Q: The target is the organic hydroperoxide resistance protein from Limosilactobacillus fermentum, possibly a single domain of it, and the binder is a nanobody. Residues are numbered sequentially along each chain.

Target sequence: MTFRSLYHTEVINDAGLNGHARVTLGGDLDVLTSSPLQDDPGTNPEQLLGLALATCLNATIEAEEGRRGLEHAAEVKVGVDMGKDTEGYQFFLDCQVRIPQVAEAEAQEILVKCERRCPVSKIVGSSQNVRVHLVKQFAF

Starting nanobody sequence: QVQLQESGGGLVQAGGSLRLSCAASGSISSLDILTWYRQAPGKQREWVATMWPGDIILYASSVEGRFTLSRDNAKNTVYLQMNSLKPEDTAVYYCNLYRDKVSYWGQGTQVTVSS

Structure prediction before any mutation:
């Protein structure tokens, strides 16, 4: 399979945990970052990772809802936790998905299909630290 | 294809203890993700504790130090040991098992903590 780049962007963090991270090509997003373990303003890798997954997966589900003639009603909520291990820290992602317009069996079929199509899910989905599952109501 | 059944709930006075059990219909894998949630009447469902692969256990701050999640693979059972119970722990407790992209839920067990 030969890939052609359909979109290219670049981001930089030259400050570390406390400072700014920004888009340098293809946009102008600039965000303040800070430690999640301190009471400081700013975002963090946990929130950015959660936002990336929630956005990408819900957009993928929206496209599948459209292919089935459904109006978009799906919601994606991602819980992100950080825990210590013997070599530092790990993140854990609990991605909860609601697809309320269809019965549970069809909602599950949609979710399985969308996990295969979602670019972010393709990057993170084989990790033992990530789960993506259908819920009738969010549990956080 | 996994069925879960919670048990061990009941009425207990504040400061007391209960152990909840979640029996699975088949073997529990080291790759399964095991979670307890709870829901009080009129409130949103709340995460309580999760055991991730590698025996990494994370607890919600409201229960850390009081609750202990464990499992017994020989009995295909997940446990939640709840100590120093408070009235705000009153809820229906749900067990969840995640395997191969599928979440399995139990029907819940009621815990009532009286003052």
């Amino acid at each position: 399979m030969t890939f052609r780049s359909l979109y290219h962007t670049e981001v930089i963090n030259d400050a570390g945990l406390n400072g700014h991270a920004r888009v340098t090509l293809g946009g102008d997003l600039d965000v303040l970052t800070s430690s999640p373990l301190q009471d400081d303003p700013g975002t963090n890798p946990e929130q950015l990772l959660g936002l990336a997954l929630a956005t990408c997966l819900n957009a993928t589900i929206e496209a599948e809802e459209g292919r089935r003639g459904l109006e978009h009603a799906a919601e994606v909520k991602v819980g992100v936790d950080m825990g210590k291990d013997t070599e530092g820290y790990q993140f854990f992602l609990d991605c909860q998905v609601r697809i309320p317009q269809v019965a549970e069996a069809e909602a599950q079929e949609i979710l399985v299909k969308c996990e295969r199509r979602c670019p972010v899910s393709k990057i993170v989905g084989s990790s033992q630290n990530v789960r993506v599952h259908l819920v009738k109501q969010f549990a956080f | 294809q996994v069925q879960l059944q919670e048990s061990g709930g009941g009425l207990v006075q504040a400061g007391g203890s209960l152990r909840l059990s979640c029996a699975a219909s088949g073997s529990i894998s080291s790759l399964d993700i095991l979670t307890w949630y709870r829901q009080a009447p009129g409130k949103q469902r709340e995460w309580v504790a999760t055991m991730w692969p590698g025996d990494i256990i994370l607890y919600a701050s409201s229960v850390e130090g009081r609750f202990t999640l464990s499992r017994d693979n020989a009995k295909n059972t997940v446990y939640l040991q709840m100590n120093s119970l408070k009235p705000e722990d009153t809820a229906v407790y749900y067990c969840n098992l995640y395997r191969d992209k599928v979440s399995y839920w139990g029907q819940g067990t009621q815990v009532t903590v009286s003052s």

Every structure and every outcome discussed here is computed: a verdict reports how a structure prediction model sees the interface, not a laboratory measurement. Take W52Y first, in CDR2. What does exchanging one aromatic residue for another do?

A: It is predicted to be harmless, with no real change, so the baseline stays as it is. The binder's Trp52 packs against the target's Phe92, Leu93, Asn129 and Val130. Tyr52 keeps only Phe92 and Asn129, and Asn96 in CDR3 loses its hydrogen bond to the target's Arg131. A smaller aromatic ring probably preserves enough of the packing.

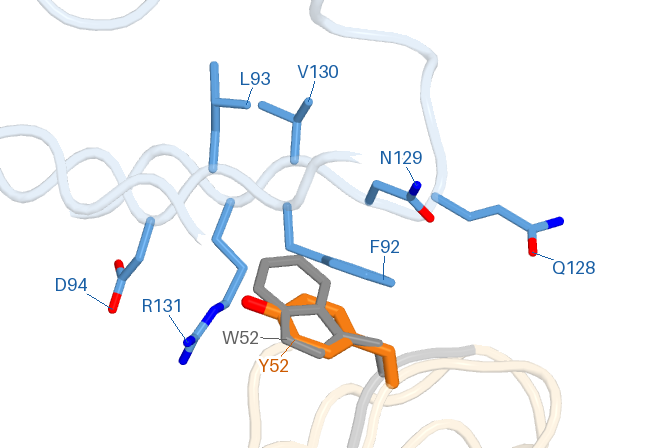
Close-up of W52Y, with the old Trp52 in gray, the new Tyr52 in orange and target residues including Phe92, Leu93, Asn129 and Val130 in blue. Only one of the repeated predictions is pictured each time, with dashes for its possible hydrogen bonds; some don't hold up in repeat predictions, and the text doesn't count them.

Q: And W52A, which cuts the same side chain down to a methyl group?

A: The modelled interface deteriorates badly, and the baseline keeps Trp52. That residue's contacts with Phe92, Leu93, Asn129 and Val130 have no dependable counterpart, because the model cannot place the Ala52 variant with confidence. The likely reason is size: alanine is too small to fill the space of a large aromatic residue.

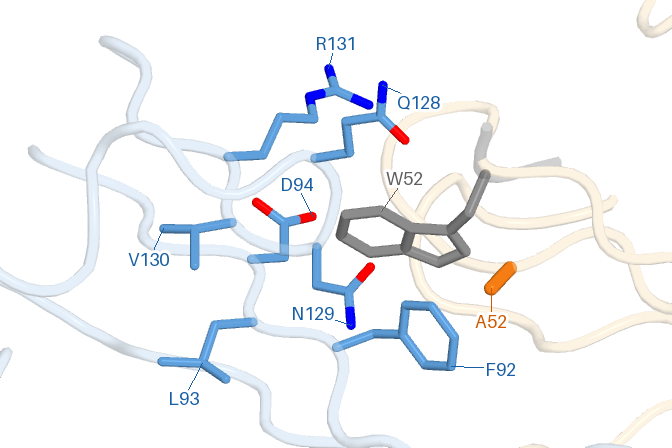
Close-up of W52A, with target residues including Phe92, Leu93, Asn129 and Val130.

Q: Now CDR3. S103Q replaces a short polar side chain with a longer one. How does it fare?

A: It comes out ahead in the prediction and becomes the new baseline. Ser103 already packs against the target's His133 and hydrogen-bonds to it. Gln103 keeps both and adds a hydrogen bond to the backbone of Leu134, plausibly because its amide reaches further. Elsewhere, Trp47 gains packing on Phe140 and Lys101 on Glu115, while Tyr37 loses hydrogen bonds to Asp94 and Arg131, and Gln39 loses one to Gln137.

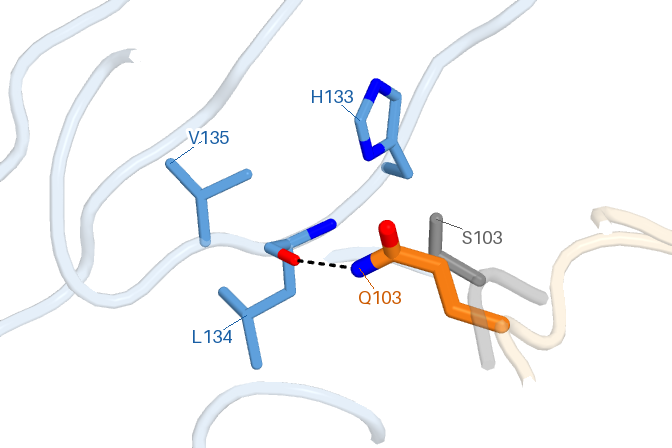
Close-up of S103Q, with the target's His133, Leu134 and Val135.

Q: With Gln103 in place, consider Y98E, also in CDR3. Tyr98 sits near the target's Arg131, so what does a negative charge do there?

A: The replacement is expected to hurt, and it is not kept. Glu98 does form a salt bridge with Arg131, and Asn96 gains a hydrogen bond to the same residue. But Tyr98's packing on Val132 and His133 disappears, as does its hydrogen bond to the backbone of Val132. Gln103 also loses its bond to the Leu134 backbone. One new charge pair apparently doesn't make up for the lost aromatic side chain.

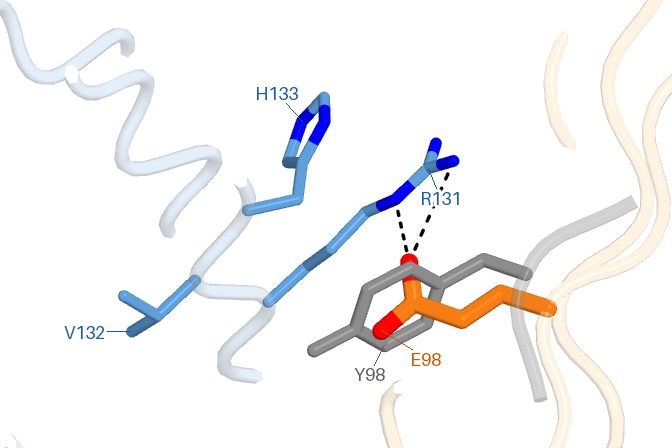
Close-up of Y98E, with the target's Arg131, Val132 and His133.

Q: Back in CDR2, what about L58F, which puts an aromatic ring where leucine was?

A: The modelled interface improves, and Phe58 joins the baseline. Leu58 packs on the target's Asp81 and Phe92; Phe58 holds both and extends to Met82 and Gly83. A larger, flat, nonpolar side chain probably covers more of this surface.

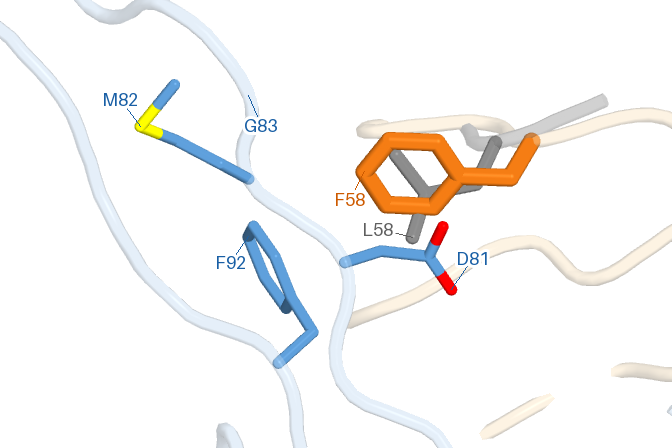
Close-up of L58F, with the target's Asp81, Met82, Gly83 and Phe92.

Q: I33M, in CDR1, swaps one nonpolar side chain for a longer, more flexible one. Does the model tolerate it?

A: No, it falls far behind in the prediction, and Ile33 stays. Yet both residues pack on the target's Arg131. The variant even gains a backbone-to-backbone hydrogen bond between Trp47 and the target's Ala139, while Gln44 loses its packing on Gln137. These contacts don't account for so large a drop.

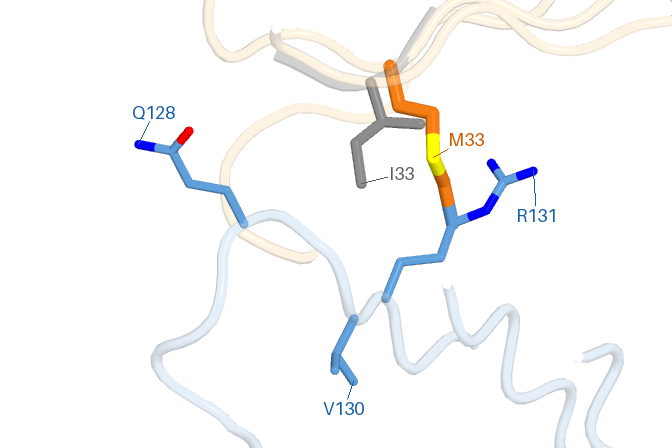
Close-up of I33M, with the target's Gln128, Val130 and Arg131.

Q: L31S, also in CDR1, trades a greasy side chain for a small polar one. What happens?

A: Very little: it is predicted to be neutral, and the baseline is unchanged. Leu31 packs only on the target's Gln128, and Ser31 has just a faint contact with it. This spot seems to contribute little, so shrinking the side chain costs little.

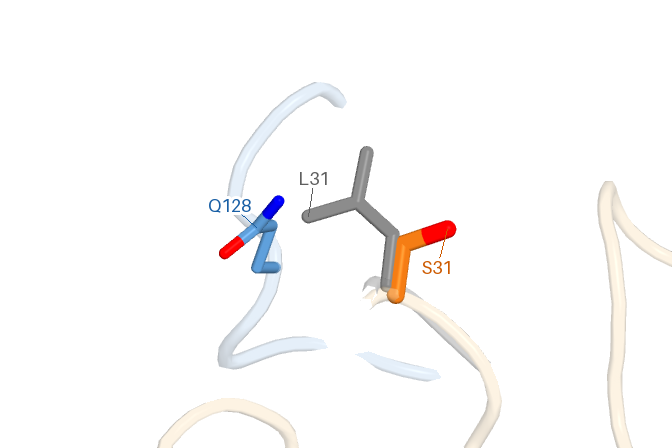
Close-up of L31S, with the target's Gln128.

Q: Return to position 58 with F58I. Is a branched, nonpolar side chain enough there?

A: It is predicted to be harmful, so Phe58 remains. Ile58 still packs on Asp81 and Phe92 but no longer reaches Met82 or Gly83, and Thr50 loses its hydrogen bond to Arg131. Being greasy is apparently not sufficient; the breadth of the aromatic ring seems to matter too.

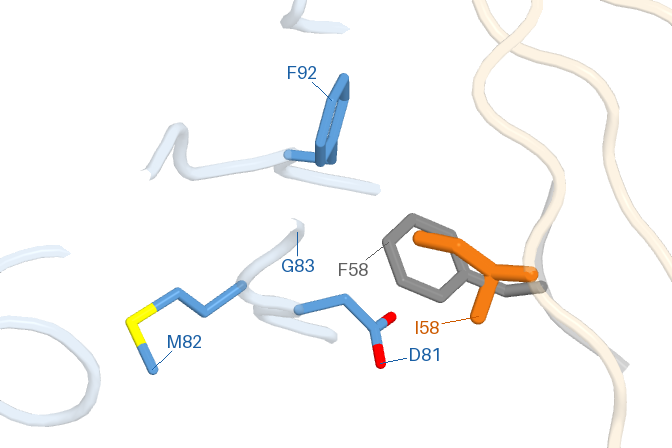
Close-up of F58I, with the target's Asp81, Met82, Gly83 and Phe92.

Q: Then F58H, which keeps a ring but makes it smaller and polar?

A: The modelled interface deteriorates sharply, and the replacement is dropped. His58 keeps the packing on Asp81 and Phe92 while losing Met82 and Gly83, the same local change as with isoleucine. Its polarity may explain the heavier penalty, since this position packs against largely nonpolar neighbours.

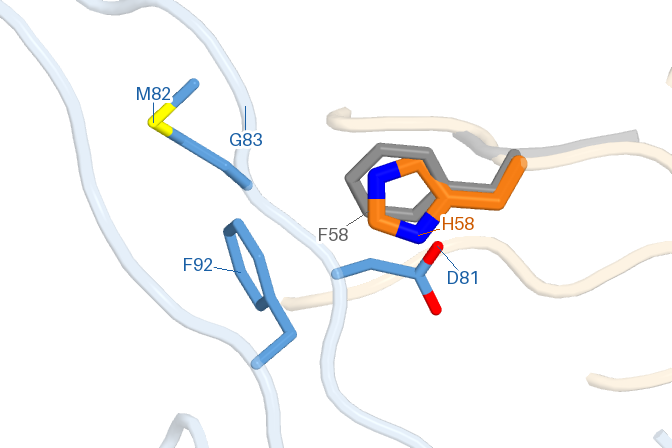
Close-up of F58H, with the target's Asp81, Met82, Gly83 and Phe92.

Q: W52L revisits position 52 with a mid-sized nonpolar residue. Can leucine stand in for tryptophan?

A: Not according to the model: the variant is far worse, and Trp52 stays. In the current baseline Trp52 packs on Phe92, Leu93, Asp94, Asn129, Val130 and Arg131, whereas the pose with Leu52 is too uncertain to read contacts from. Leucine is nonpolar but lacks the broad aromatic surface, which is a plausible reason.

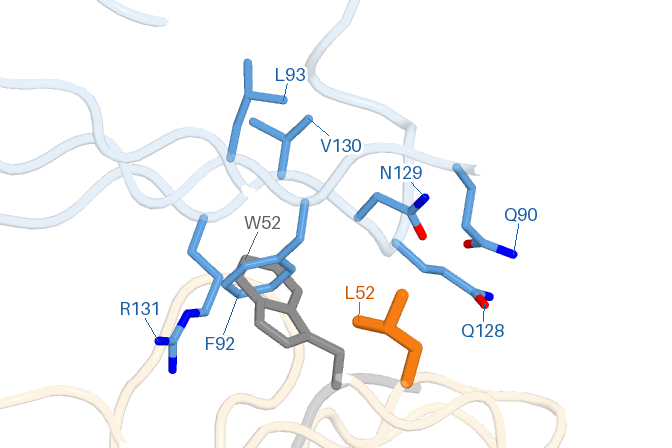
Close-up of W52L, with target residues including Phe92, Leu93, Asn129, Val130 and Arg131.

Q: F58Y adds only a hydroxyl group to the ring at position 58. What does that do?

A: It is expected to hurt a great deal, and Phe58 is retained. Locally this looks surprising: Tyr58 keeps the packing on Asp81, Met82, Gly83 and Phe92 and adds hydrogen bonds to the backbones of Met82 and Gly83. Trp47 also gains a backbone-to-backbone bond with Ala139, but loses its packing on Phe140, and Thr50 loses its bond to Arg131. The added polarity may carry a cost, though the contacts alone don't settle it.

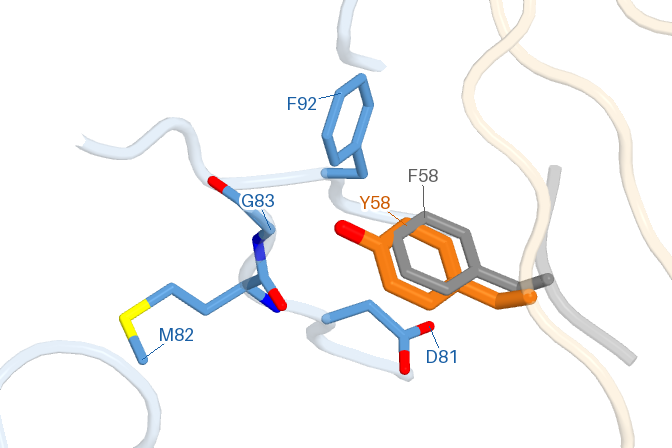
Close-up of F58Y, with the target's Asp81, Met82, Gly83 and Phe92.

Q: What of W52K, a long, positively charged side chain in place of Trp52?

A: It comes out far behind in the prediction, and the baseline stands. As with alanine and leucine, the model gives no trustworthy placement, so Trp52's packing from Phe92 to Arg131 has no confirmed replacement. Lysine has length but no aromatic surface, and its positive charge would probably be unwelcome near Arg131.

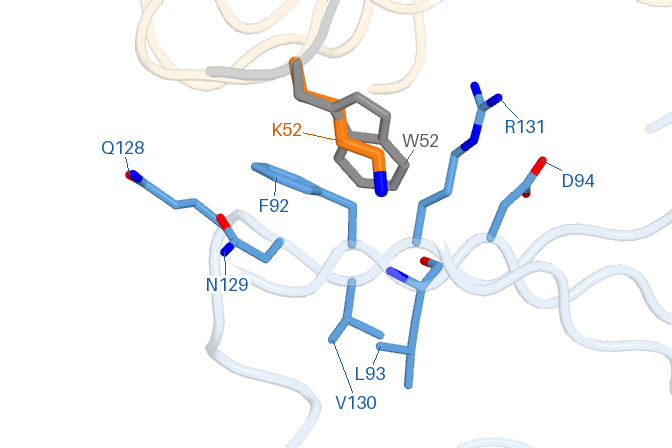
W52K laid onto the earlier design's pose, with target residues including Phe92, Leu93, Asn129, Val130 and Arg131.

Q: In CDR3, Q103D shortens the side chain and makes it negative. How does it compare with Gln103?

A: The two are nearly level, so the replacement is predicted to be harmless and Gln103 stays. Asp103 still packs on His133 and hydrogen-bonds to it, but gives up the bond to the Leu134 backbone; Thr50 also loses its bond to Arg131. Retaining the polar contact with His133 may be what keeps the variant level.

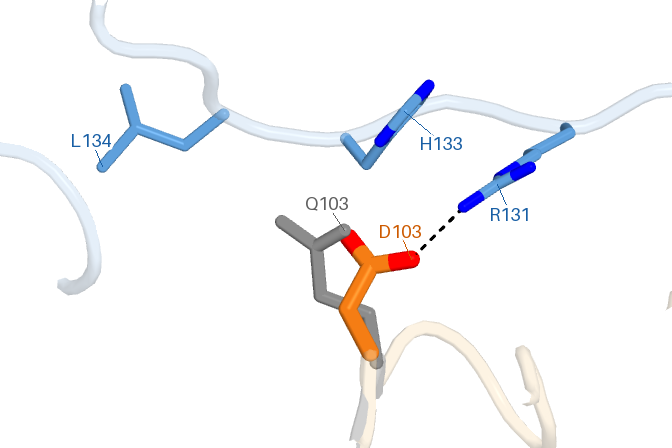
Close-up of Q103D, with the target's Arg131, His133 and Leu134.

Q: Y98S strips the ring from position 98. Is the small hydroxyl residue enough?

A: No, the modelled interface deteriorates, and Tyr98 remains. Ser98 only grazes Arg131, without the packing on Val132 and His133 or the bond to the Val132 backbone. Gln103 loses its hydrogen bonds to His133 and Leu134, and Thr50 its bond to Arg131. Serine is probably too small to hold this patch.

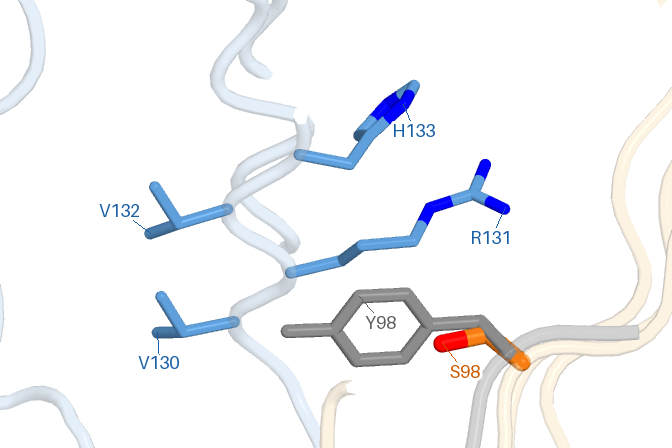
Close-up of Y98S, with the target's Val130, Arg131, Val132 and His133.

Q: L31R puts a long, positively charged side chain at the CDR1 position tried earlier with serine. Any effect?

A: Essentially none is predicted, and the baseline keeps Leu31. Arg31, like Ser31, makes only marginal contact with Gln128. Since small polar and large charged residues are both tolerated, the position appears to be permissive.

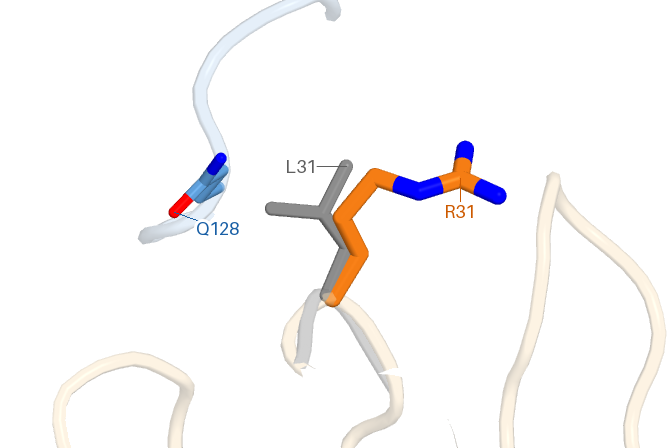
Close-up of L31R, with the target's Gln128.

Q: I56F, in CDR2, offers another aromatic replacement for a nonpolar residue. What does the model make of it?

A: It is predicted to be helpful, and Phe56 is carried forward. Ile56 packs only on Phe92. Phe56 keeps that contact and spreads onto Gly83, Lys84, Asp85 and Gln90, probably because the larger ring covers more surface.

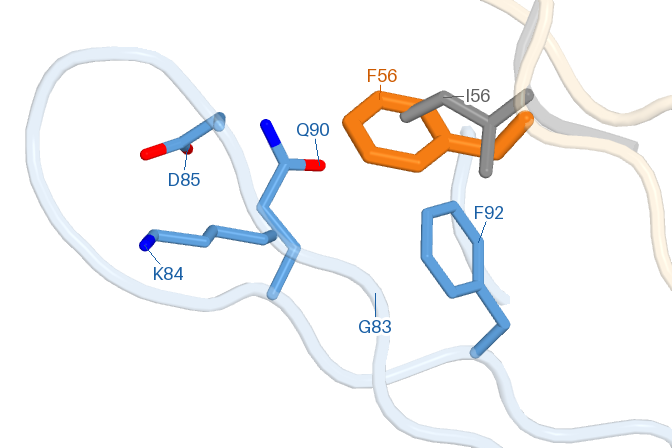
Close-up of I56F, with the target's Gly83, Lys84, Asp85, Gln90 and Phe92.

Q: Does the same idea carry over to P53F, a few residues away in CDR2?

A: It doesn't; the variant is expected to hurt, and Pro53 stays. Both Pro53 and Phe53 pack on Gln128, and Trp47 gains a backbone-to-backbone bond with Ala139. The bigger ring wins no additional target residue here, but the contacts don't explain why it does worse.

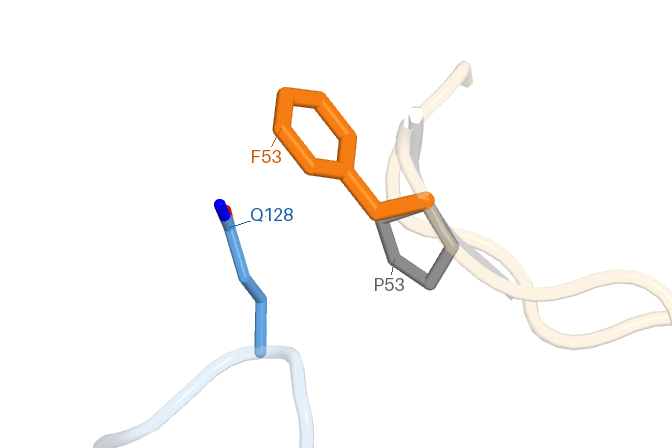
Close-up of P53F, with the target's Gln128.

Q: And Y98V, a compact nonpolar residue in place of Tyr98?

A: The modelled interface deteriorates severely, and the replacement is rejected. Tyr98 now packs on Arg131 and hydrogen-bonds to the Val132 backbone; Val98 keeps the packing but cannot make that side-chain bond. Thr50 loses its bond to Arg131 and Gln103 its bond to the Leu134 backbone, while Trp47 gains a backbone bond with Ala139. Valine lacks both the ring and the hydroxyl, a likely handicap.

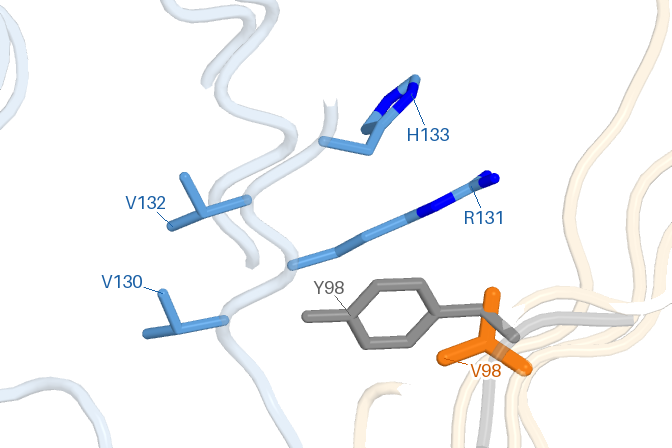
Close-up of Y98V, with the target's Val130, Arg131, Val132 and His133.

Q: Which design is best overall, then?

A: The baseline carrying S103Q/L58F/I56F. It is predicted to be far better than the starting nanobody, though the model is only moderately confident in its interface.

Final nanobody sequence: QVQLQESGGGLVQAGGSLRLSCAASGSISSLDILTWYRQAPGKQREWVATMWPGDFIFYASSVEGRFTLSRDNAKNTVYLQMNSLKPEDTAVYYCNLYRDKVQYWGQGTQVTVSS

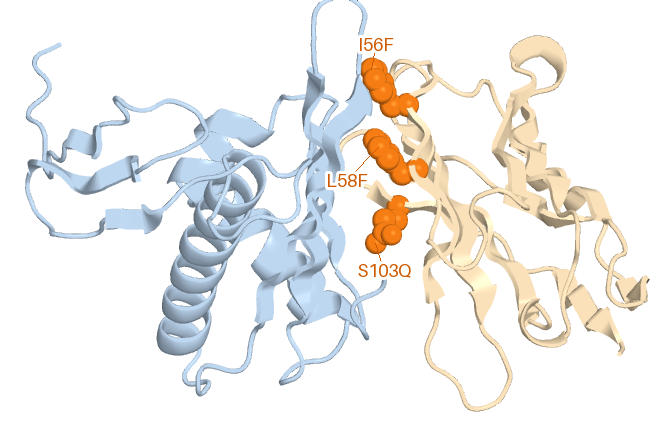
The whole final complex, with the target in pale blue, the nanobody in pale orange and the side chains that differ from the start as orange spheres.

Q: What does this target want from a binder?

A: The predictions favor broad aromatic packing from CDR2 around the target's Phe92. Position 52 needs a large aromatic residue: tryptophan and tyrosine rank alike, while alanine, leucine and lysine fail badly. Position 58 favors phenylalanine over leucine, isoleucine, histidine and even tyrosine, so a nonpolar ring looks best and added polarity looks risky. Phenylalanine also beats isoleucine at position 56, the only comparison made there.

In CDR3, keep tyrosine at 98, where glutamate, serine and valine all do worse; pairing a charge with Arg131 is no substitute. Position 103 suits a polar side chain that can bond to His133. Glutamine is favored over serine, but aspartate ranks level with glutamine, so the extra bond to Leu134 may not be essential.

In CDR1, keep isoleucine at 33, since methionine is predicted to be much worse for unclear reasons. Position 31 tolerates leucine, serine or arginine and is a poor place to seek gains. Avoid assuming that a bigger ring always helps: at position 53, proline is favored over phenylalanine. Lys101, which forms a salt bridge with the target's Glu115, was never varied, so its importance remains untested even in the model.